# Nanobody substitutions at an interface with polynucleotide kinase

The target was polynucleotide kinase: MGWIGVDLDGTLAQYKSGQGSAIGKPVPQMAKRVTTWCKEKKEVRIFTARAETLKGRRDVERWLKDNGFPALVVTNIKDSDMSELWDDKAIRVVKNSGQPCKGCAGNSQFHHTESQSFLTNC

The starting binder was a nanobody, numbered sequentially along its chain: EVQLVESGGGLVQAGGSLRLSCAASGFTFSGSLMGWYRQAPGKQRVVVASILNIFYIEYPDSVKGRFTISRDNAKNTVYLQMNSLKPEDTAVYYCAKEGLGDDGAVDHWGQGTQVTVSS

Folding the sequences together gives this model.
């Protein structure tokens, strides 16, 4: 059983442009999901670029505590035990196909979109 | 050492209200799974409320709508507000620090506080 990676800004925490280093309030639906996983003893890690500095990591740890979450691992390192990633910036690629899923393909800033009729739903 | 100290129990008439408090120490309280349990004479100890944070609060149907669990992480305290009390709510009420997981295991118990609801 691997760990569930959960992005912070825009996924678990509300995010808006221009907020600087502040971390937003928990996104209720995602916060409920993470809390339920913790109750079920699933391993959840906060997978965030903020972890690239000691200050960033400590800020996220404090935010977790202030919002009543268990002390979750905060990391910017992906390893082979990550089983899922929850991230608002992800483009999901269908396994072994090279194709983004239909719901994600239109969100890419860099990909010239294929015909939507060939893509798999997310 | 983990300590859980309940207070607020007593005698109340049916239809009345009580608020229980549990002062916790000896562990990281924020992010812990806390619960209230009760044990009526001759019966097993059963959960009546669980809380991890505002996103995870559970009640069995027997008390849903009448009991409210809450916590104050700054004061290391968990509460149980009991409204519309019935004689069948008479029990010793225990504060519990639960282990995470789906098995309902309790890591530590408080000493208990008696709640008696008279008709």
């Amino acid at each position: 059983m691997g760990w569930i990676g959960v992005d912070l800004d825009g996924t678990l925490a509300q995010y808006k442009s221009g907020q600087g280093s502040a971390i937003g309030k928990p996104v209720p639906q995602m916060a409920k999901r993470v809390t339920t996983w913790c109750k079920e003893k699933k391993e959840v890690r906060i997978f965030t670029a903020r972890a690239e500095t000691l200050k960033g990591r400590r800020d996220v740890e404090r935010w977790l505590k202030d919002n009543g979450f268990p002390a979750l691992v905060v990391t910017n390192i992906k390893d082979s035990d990550m089983s899922e990633l929850w991230d608002d910036k992800a483009i999901r690629v269908v396994k072994n196909s090279g194709q983004p899923c239909k719901g994600c393909a239109g969100n890419s800033q860099f990909h010239h979109t294929e015909s939507q009729s060939f893509l798999t739903n997310c | 050492e983990v300590q859980l100290v309940e207070s607020g129990g007593g005698l109340v008439q049916a239809g009345g209200s009580l608020r229980l408090s549990c002062a916790a120490s000896g562990f990281t309280f924020s992010g812990s799974l806390m619960g209230w349990y009760r044990q009526a004479p001759g019966k097993q100890r059963v959960v009546v409320a669980s809380i991890l944070n505002i996103f995870y609060i559970e009640y069995p149907d027997s008390v849903k709508g009448r009991f409210t669990i809450s916590r104050d992480n700054a004061k290391n305290t968990v509460y149980l507000q009991m409204n519309s009390l019935k004689p069948e709510d008479t029990a010793v009420y225990y504060c519990a620090k639960e282990g995470l997981g789906d098995d309902g295991a309790v890591d530590h118990w408080g000493q208990g506080t008696q709640v008696t609801v008279s008709s």

All structures, and the effect of every sequence change, were inferred from computational predictions rather than measured.

## Contacts with the target backbone

The first candidate carried Gly101Tyr in the binder's CDR3 loop, and the predicted call was far worse than the starting design. Gly101 had used its backbone to hydrogen-bond with target Lys39, including a bond between the two main chains. With tyrosine there, the binder could not be placed reliably. Such a close approach may need the small size or backbone flexibility of glycine.

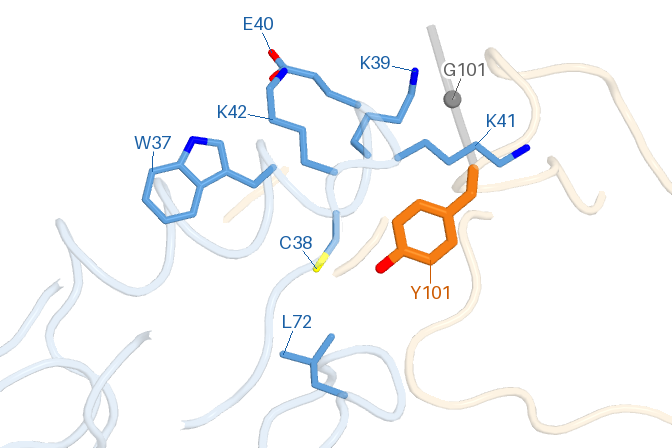
Gly101Tyr is laid onto the earlier design's pose near target Cys38, Lys39, Glu40 and Lys41, with the old side chain gray, the new one orange and target residues blue. Here and below, any dashes link polar atoms that lie close in one sampled model; a bond that most other predictions lack is treated as absent in the text.

Ser30Arg, in CDR1, was annotated as probably a much worse binder. Ser30 had hydrogen-bonded to the backbone of target Lys65, and the arginine variant gave no dependable complex. A long, positively charged side chain may have been hard to accommodate beside that lysine.

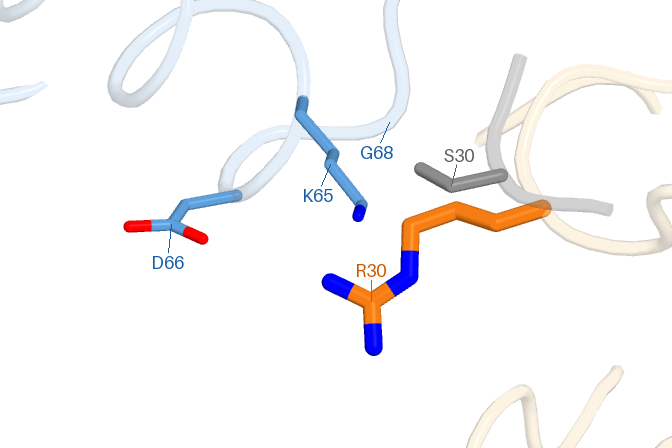
Ser30Arg is shown with target Lys65, Asp66 and Gly68.

## The surface around target Lys39 and Thr35

For Leu33Gly with Gly99Thr, predicted affinity was classed as compromised. Leu33 in CDR1 had rested against target Lys39, whereas glycine kept no stable contact. Thr99 in CDR3 only grazed that lysine, which Gly99 had not engaged, and binder Gly101 lost a backbone hydrogen bond to it. A looser hold on Lys39 plausibly explained the decline, although the two substitutions were not separated.

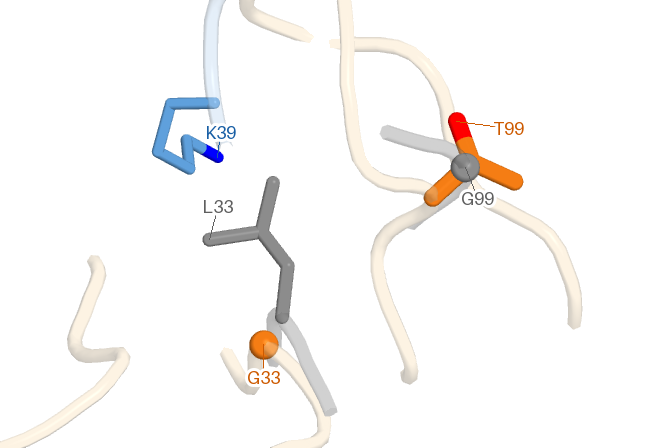
Leu33Gly and Gly99Thr are shown with target Lys39.

When Leu33Ile was applied alone, contact with the target was expected to weaken sharply. Leucine's packing against target Lys39 gave way to an uncertain binding arrangement. Isoleucine is as large as leucine and similarly hydrophobic, but branches closer to the backbone, which suggested that shape mattered here.

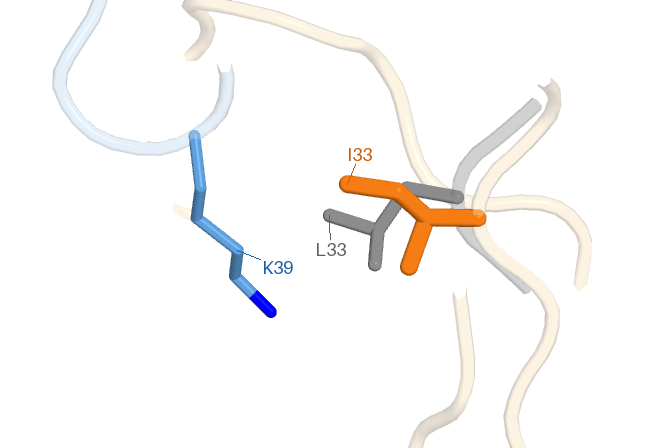
Leu33Ile is shown beside target Lys39.

Leu33Glu with Leu100Tyr drew a computed call of far worse. In the running best, Leu33 lay against target Lys39, and Leu100 in CDR3 brushed target Cys38, Lys39 and Lys41. Glutamate might in principle pair with a lysine, but no credible complex emerged, and either substitution could have been responsible.

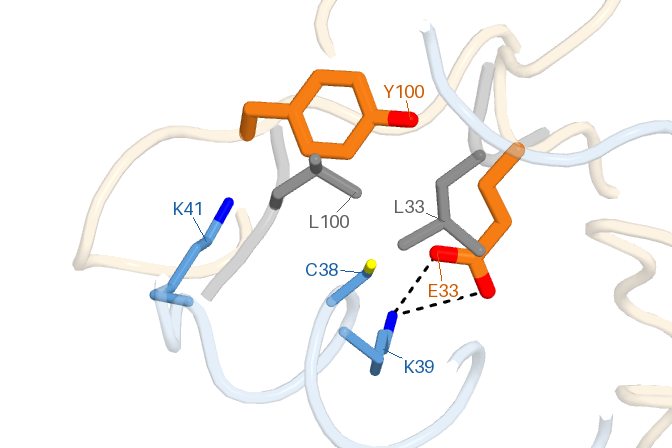
Leu33Glu and Leu100Tyr are shown with target Cys38, Lys39 and Lys41.

The prediction marked Leu100Asp as probably a much poorer binder. Leu100 had made only light contact with target Cys38, Lys39 and Lys41, yet the aspartate variant found no settled position. Those contacts alone did not explain so large a loss. The site may suit a nonpolar group alongside the lysines' hydrocarbon stems better than a short, charged one.

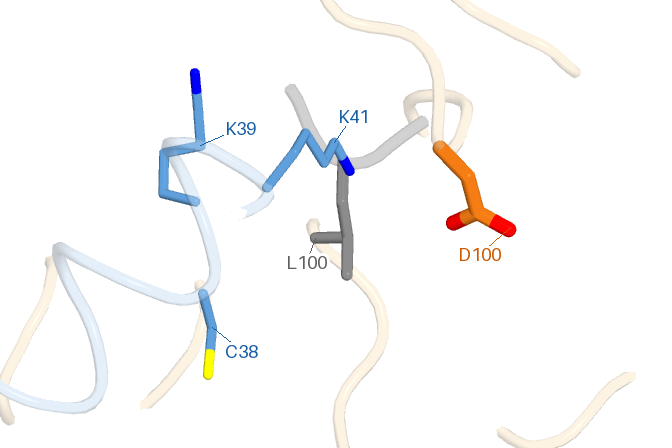
Leu100Asp is shown near target Cys38, Lys39 and Lys41.

Modelled affinity for Asn53Tyr with Leu100Arg was severely compromised. Asn53 in CDR2 had hydrogen-bonded to target Thr35 and the backbone of target Gly68, fitting closely against both, and the candidate had no reliable placement. Tyrosine may have been too large to reproduce those bonds, or Arg100 may have been repelled by the nearby target lysines. The starting design remained the running best.

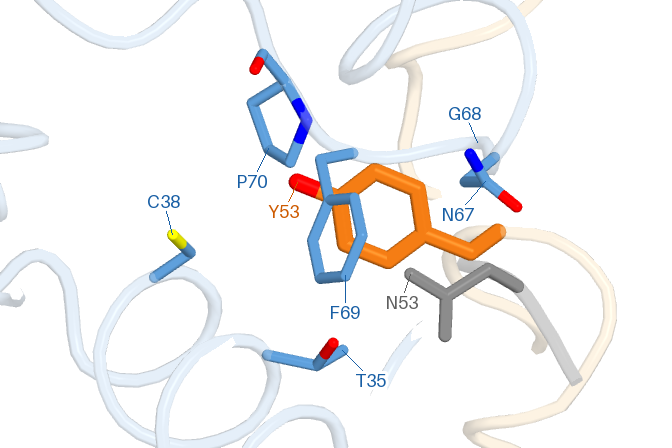
Asn53Tyr is laid onto the earlier design's pose near target Thr35, Gly68, Phe69 and Pro70.

## CDR1 and CDR2 along target Lys65 to Pro70

With Ser30Ile applied, contact with the target was predicted to strengthen. Serine's hydrogen bond to the backbone of target Lys65 was replaced by isoleucine packing against Lys65 and Gly68. Together with the arginine result, this suggested that the site preferred a compact hydrophobic side chain to a small polar or long cationic one. This candidate became the running best.

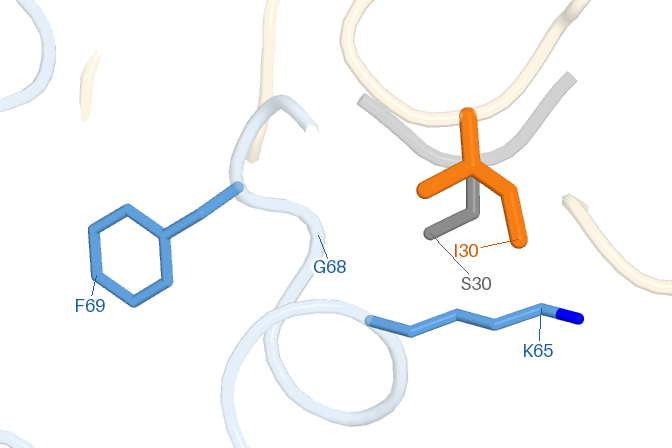
Ser30Ile is shown with target Lys65, Gly68 and Phe69.

Phe55Trp was then added in CDR2, and the predicted call was better. Phe55 had lain against target Pro26, Pro28, Ala31, Lys32 and Phe69, and tryptophan retained these partners apart from Pro28. Since no new partner appeared, the gain may have come from the broader indole ring covering this largely nonpolar patch more snugly. Trp55 was carried forward with Ile30.

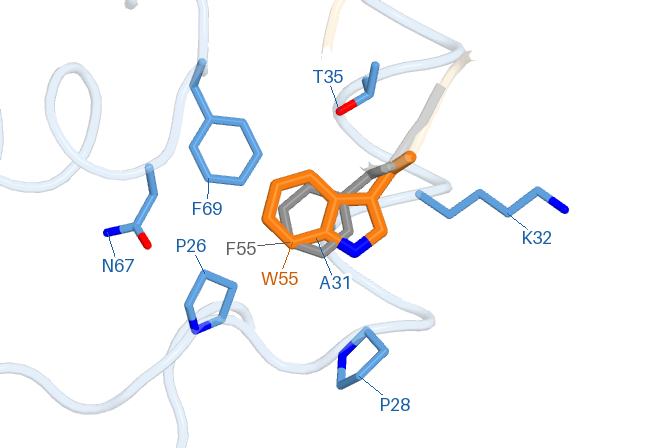
Phe55Trp is shown with target Pro26, Pro28, Ala31, Lys32 and Phe69.

Gly31Ala, in the binder's CDR1, was annotated as probably a far worse binder than the new running best. Gly31 had just skimmed target Gly68, Phe69 and Pro70, and adding a methyl group left the complex poorly defined. There may have been no room for a side chain, or the loop may have needed a conformation that favors glycine.

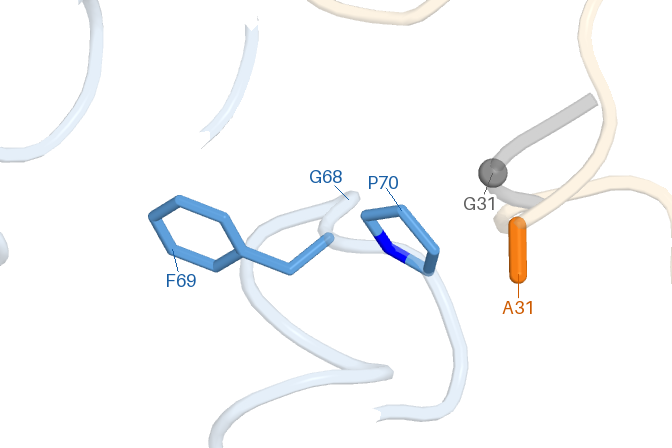
Gly31Ala is shown beside target Gly68, Phe69 and Pro70.

The expected affinity of Leu52Glu, in CDR2, was heavily compromised. Leu52 had nestled among target Thr35, Lys39 and Pro70, bridging a helix and a loop, whereas the glutamate variant could not be positioned with confidence. The cost of partly burying a carboxylate probably outweighed any attraction to the lysine.

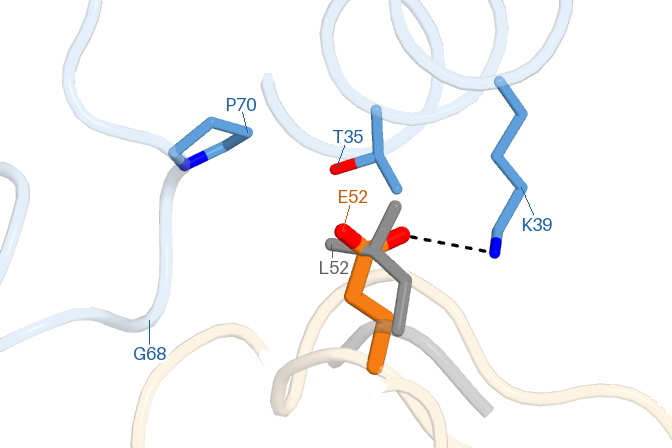
Leu52Glu is shown with target Thr35, Lys39, Gly68 and Pro70.

## Side chains against the target helix

When Leu33Asp and Tyr56Trp were applied together, binding was predicted to weaken greatly. Leu33 and CDR2 residue Tyr56 had both pressed against target Lys39, with Tyr56 also reaching Thr35 one helical turn away. No trustworthy arrangement was obtained for the pair. Given the sensitivity of binder position 33, aspartate alone might have sufficed, so the effect of Trp56 remained unknown.

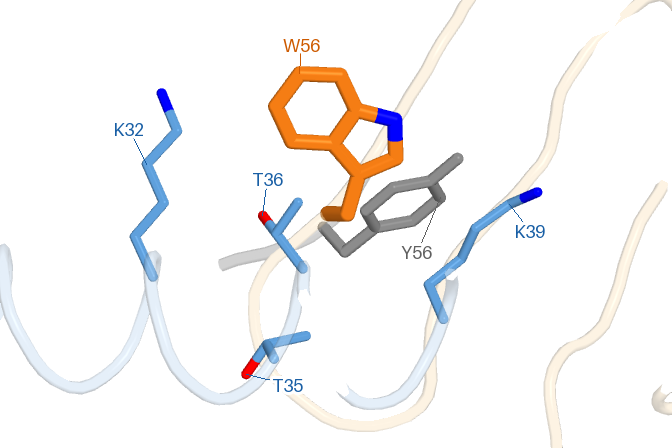
Tyr56Trp is laid onto the earlier design's pose near target Lys32, Thr35, Thr36 and Lys39.

For Leu33Asn, the computed call was far worse. Asparagine still sat against target Lys39, as leucine had, but binder Leu52 lost its contact with that residue. Meanwhile, binder Tyr56 gained packing against target Thr36, and the backbone of binder Leu100 gained a hydrogen bond to target Lys41. These mixed shifts did not readily account for the size of the drop, though a polar amide may be a poor partner for the lysine's hydrocarbon stem.

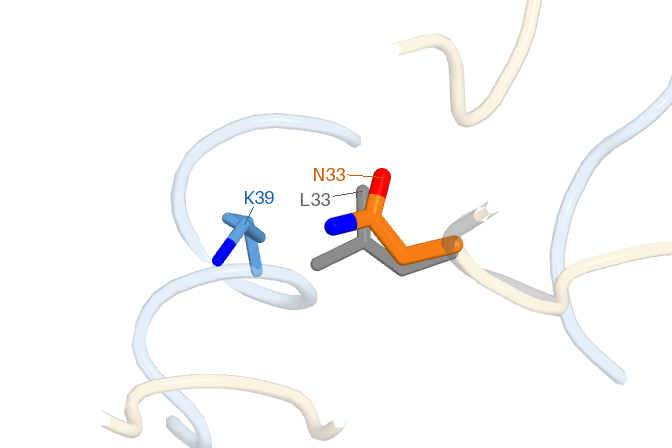
Leu33Asn is shown beside target Lys39.

## CDR1 position 31 and the CDR3 loop

The prediction labelled Gly31Ile as probably a much weaker binder. Glycine's glancing contact with target Gly68, Phe69 and Pro70 gave way to an unresolved binding mode. As with alanine, limited space or backbone strain was a likely cause.

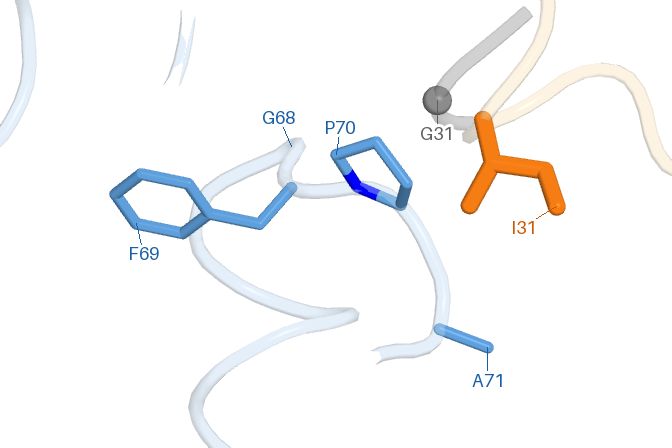
Gly31Ile is laid onto the earlier design's pose near target Gly68, Phe69, Pro70 and Ala71.

Predicted affinity for Gly31Glu with Asp102Asn was severely compromised. Gly31 had bordered the target loop from Gly68 to Pro70, and Asp102 in CDR3 had formed a salt bridge with target Lys39, which neutral asparagine cannot make. The candidate yielded no convincing complex. The earlier losses at binder position 31 made glutamate a plausible cause, but the contribution of Asn102 was not isolated.

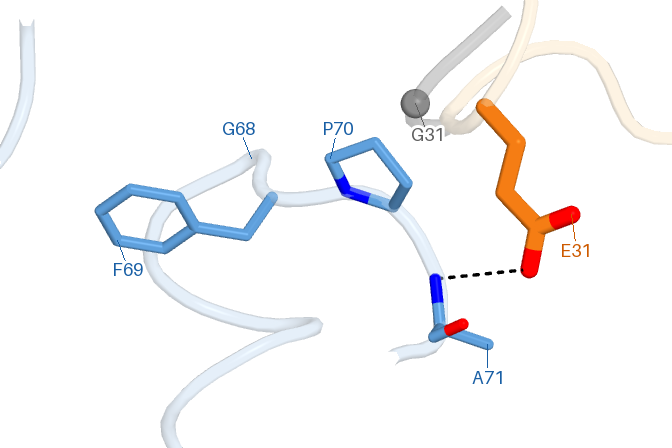
Gly31Glu is shown with target Gly68, Phe69, Pro70 and Ala71.

When Gly99Leu and Asp102Glu were applied in CDR3, binding was expected to strengthen. Binder position 99 had no persistent target contact before or after. Glu102 had none either, so the salt bridge from Asp102 to target Lys39 was lost. Direct contacts at these positions therefore did not explain the gain. A change in loop conformation was possible, but neither substitution could be credited alone, and both were kept.

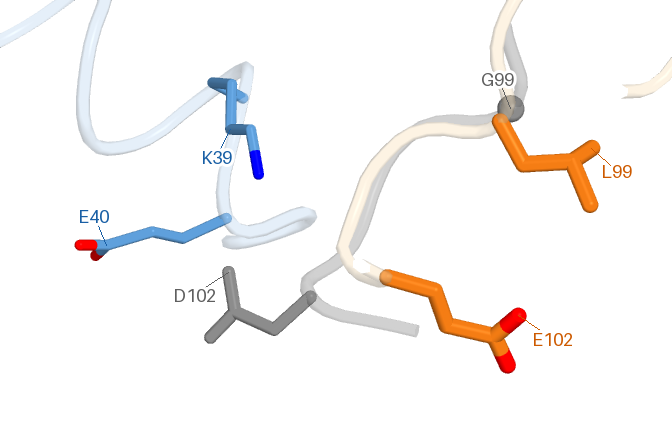
Gly99Leu and Asp102Glu are shown with target Lys39 and Glu40.

## The whole interface

The best design overall combined Ser30Ile, Phe55Trp, Gly99Leu and Asp102Glu. It was predicted to bind far better than the starting design, and its interface was modelled with confidence.

Its sequence was: EVQLVESGGGLVQAGGSLRLSCAASGFTFIGSLMGWYRQAPGKQRVVVASILNIWYIEYPDSVKGRFTISRDNAKNTVYLQMNSLKPEDTAVYYCAKELLGEDGAVDHWGQGTQVTVSS

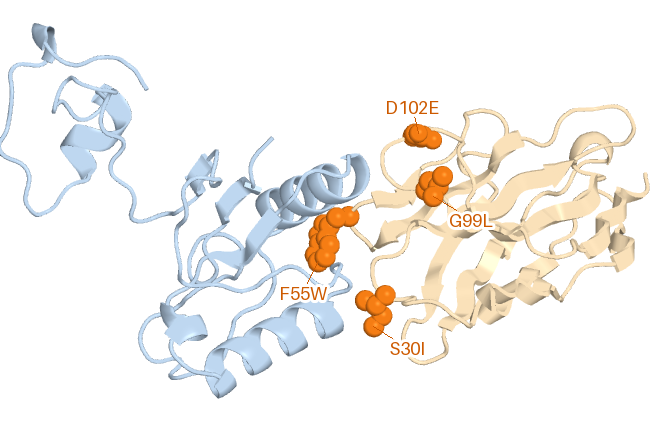
The whole final complex is shown with the target pale blue, the binder pale orange and the side chains that differ from the start as orange spheres.

The predictions favored a binder that surrounded target Lys39. In the best design, binder Leu33, Leu52, Tyr56 and Leu100 packed around this lysine, Gly101 hydrogen-bonded to its backbone, and Asp103 formed a salt bridge with it. Leucine was preferred at positions 33, 52 and 100, with Leu52 also reaching target Thr35 and Pro70, and Leu100 reaching target Lys41.

Elsewhere, the predictions favored a compact hydrophobic residue at binder position 30, against target Lys65 and Gly68, and a large aromatic at position 55, over target Pro26, Ala31, Lys32 and Phe69. Binder Asn53 supplied hydrogen bonds to target Thr35 and Gly68, although, like Tyr56, it was never varied alone. Leu99 and Glu102 were supported only as a pair.

The predictions argued against adding side chains at binder Gly31 or Gly101, placing arginine at position 30, or replacing Leu33, even with isoleucine. They also disfavored exchanging the interface leucines for acidic residues, despite the target lysines nearby.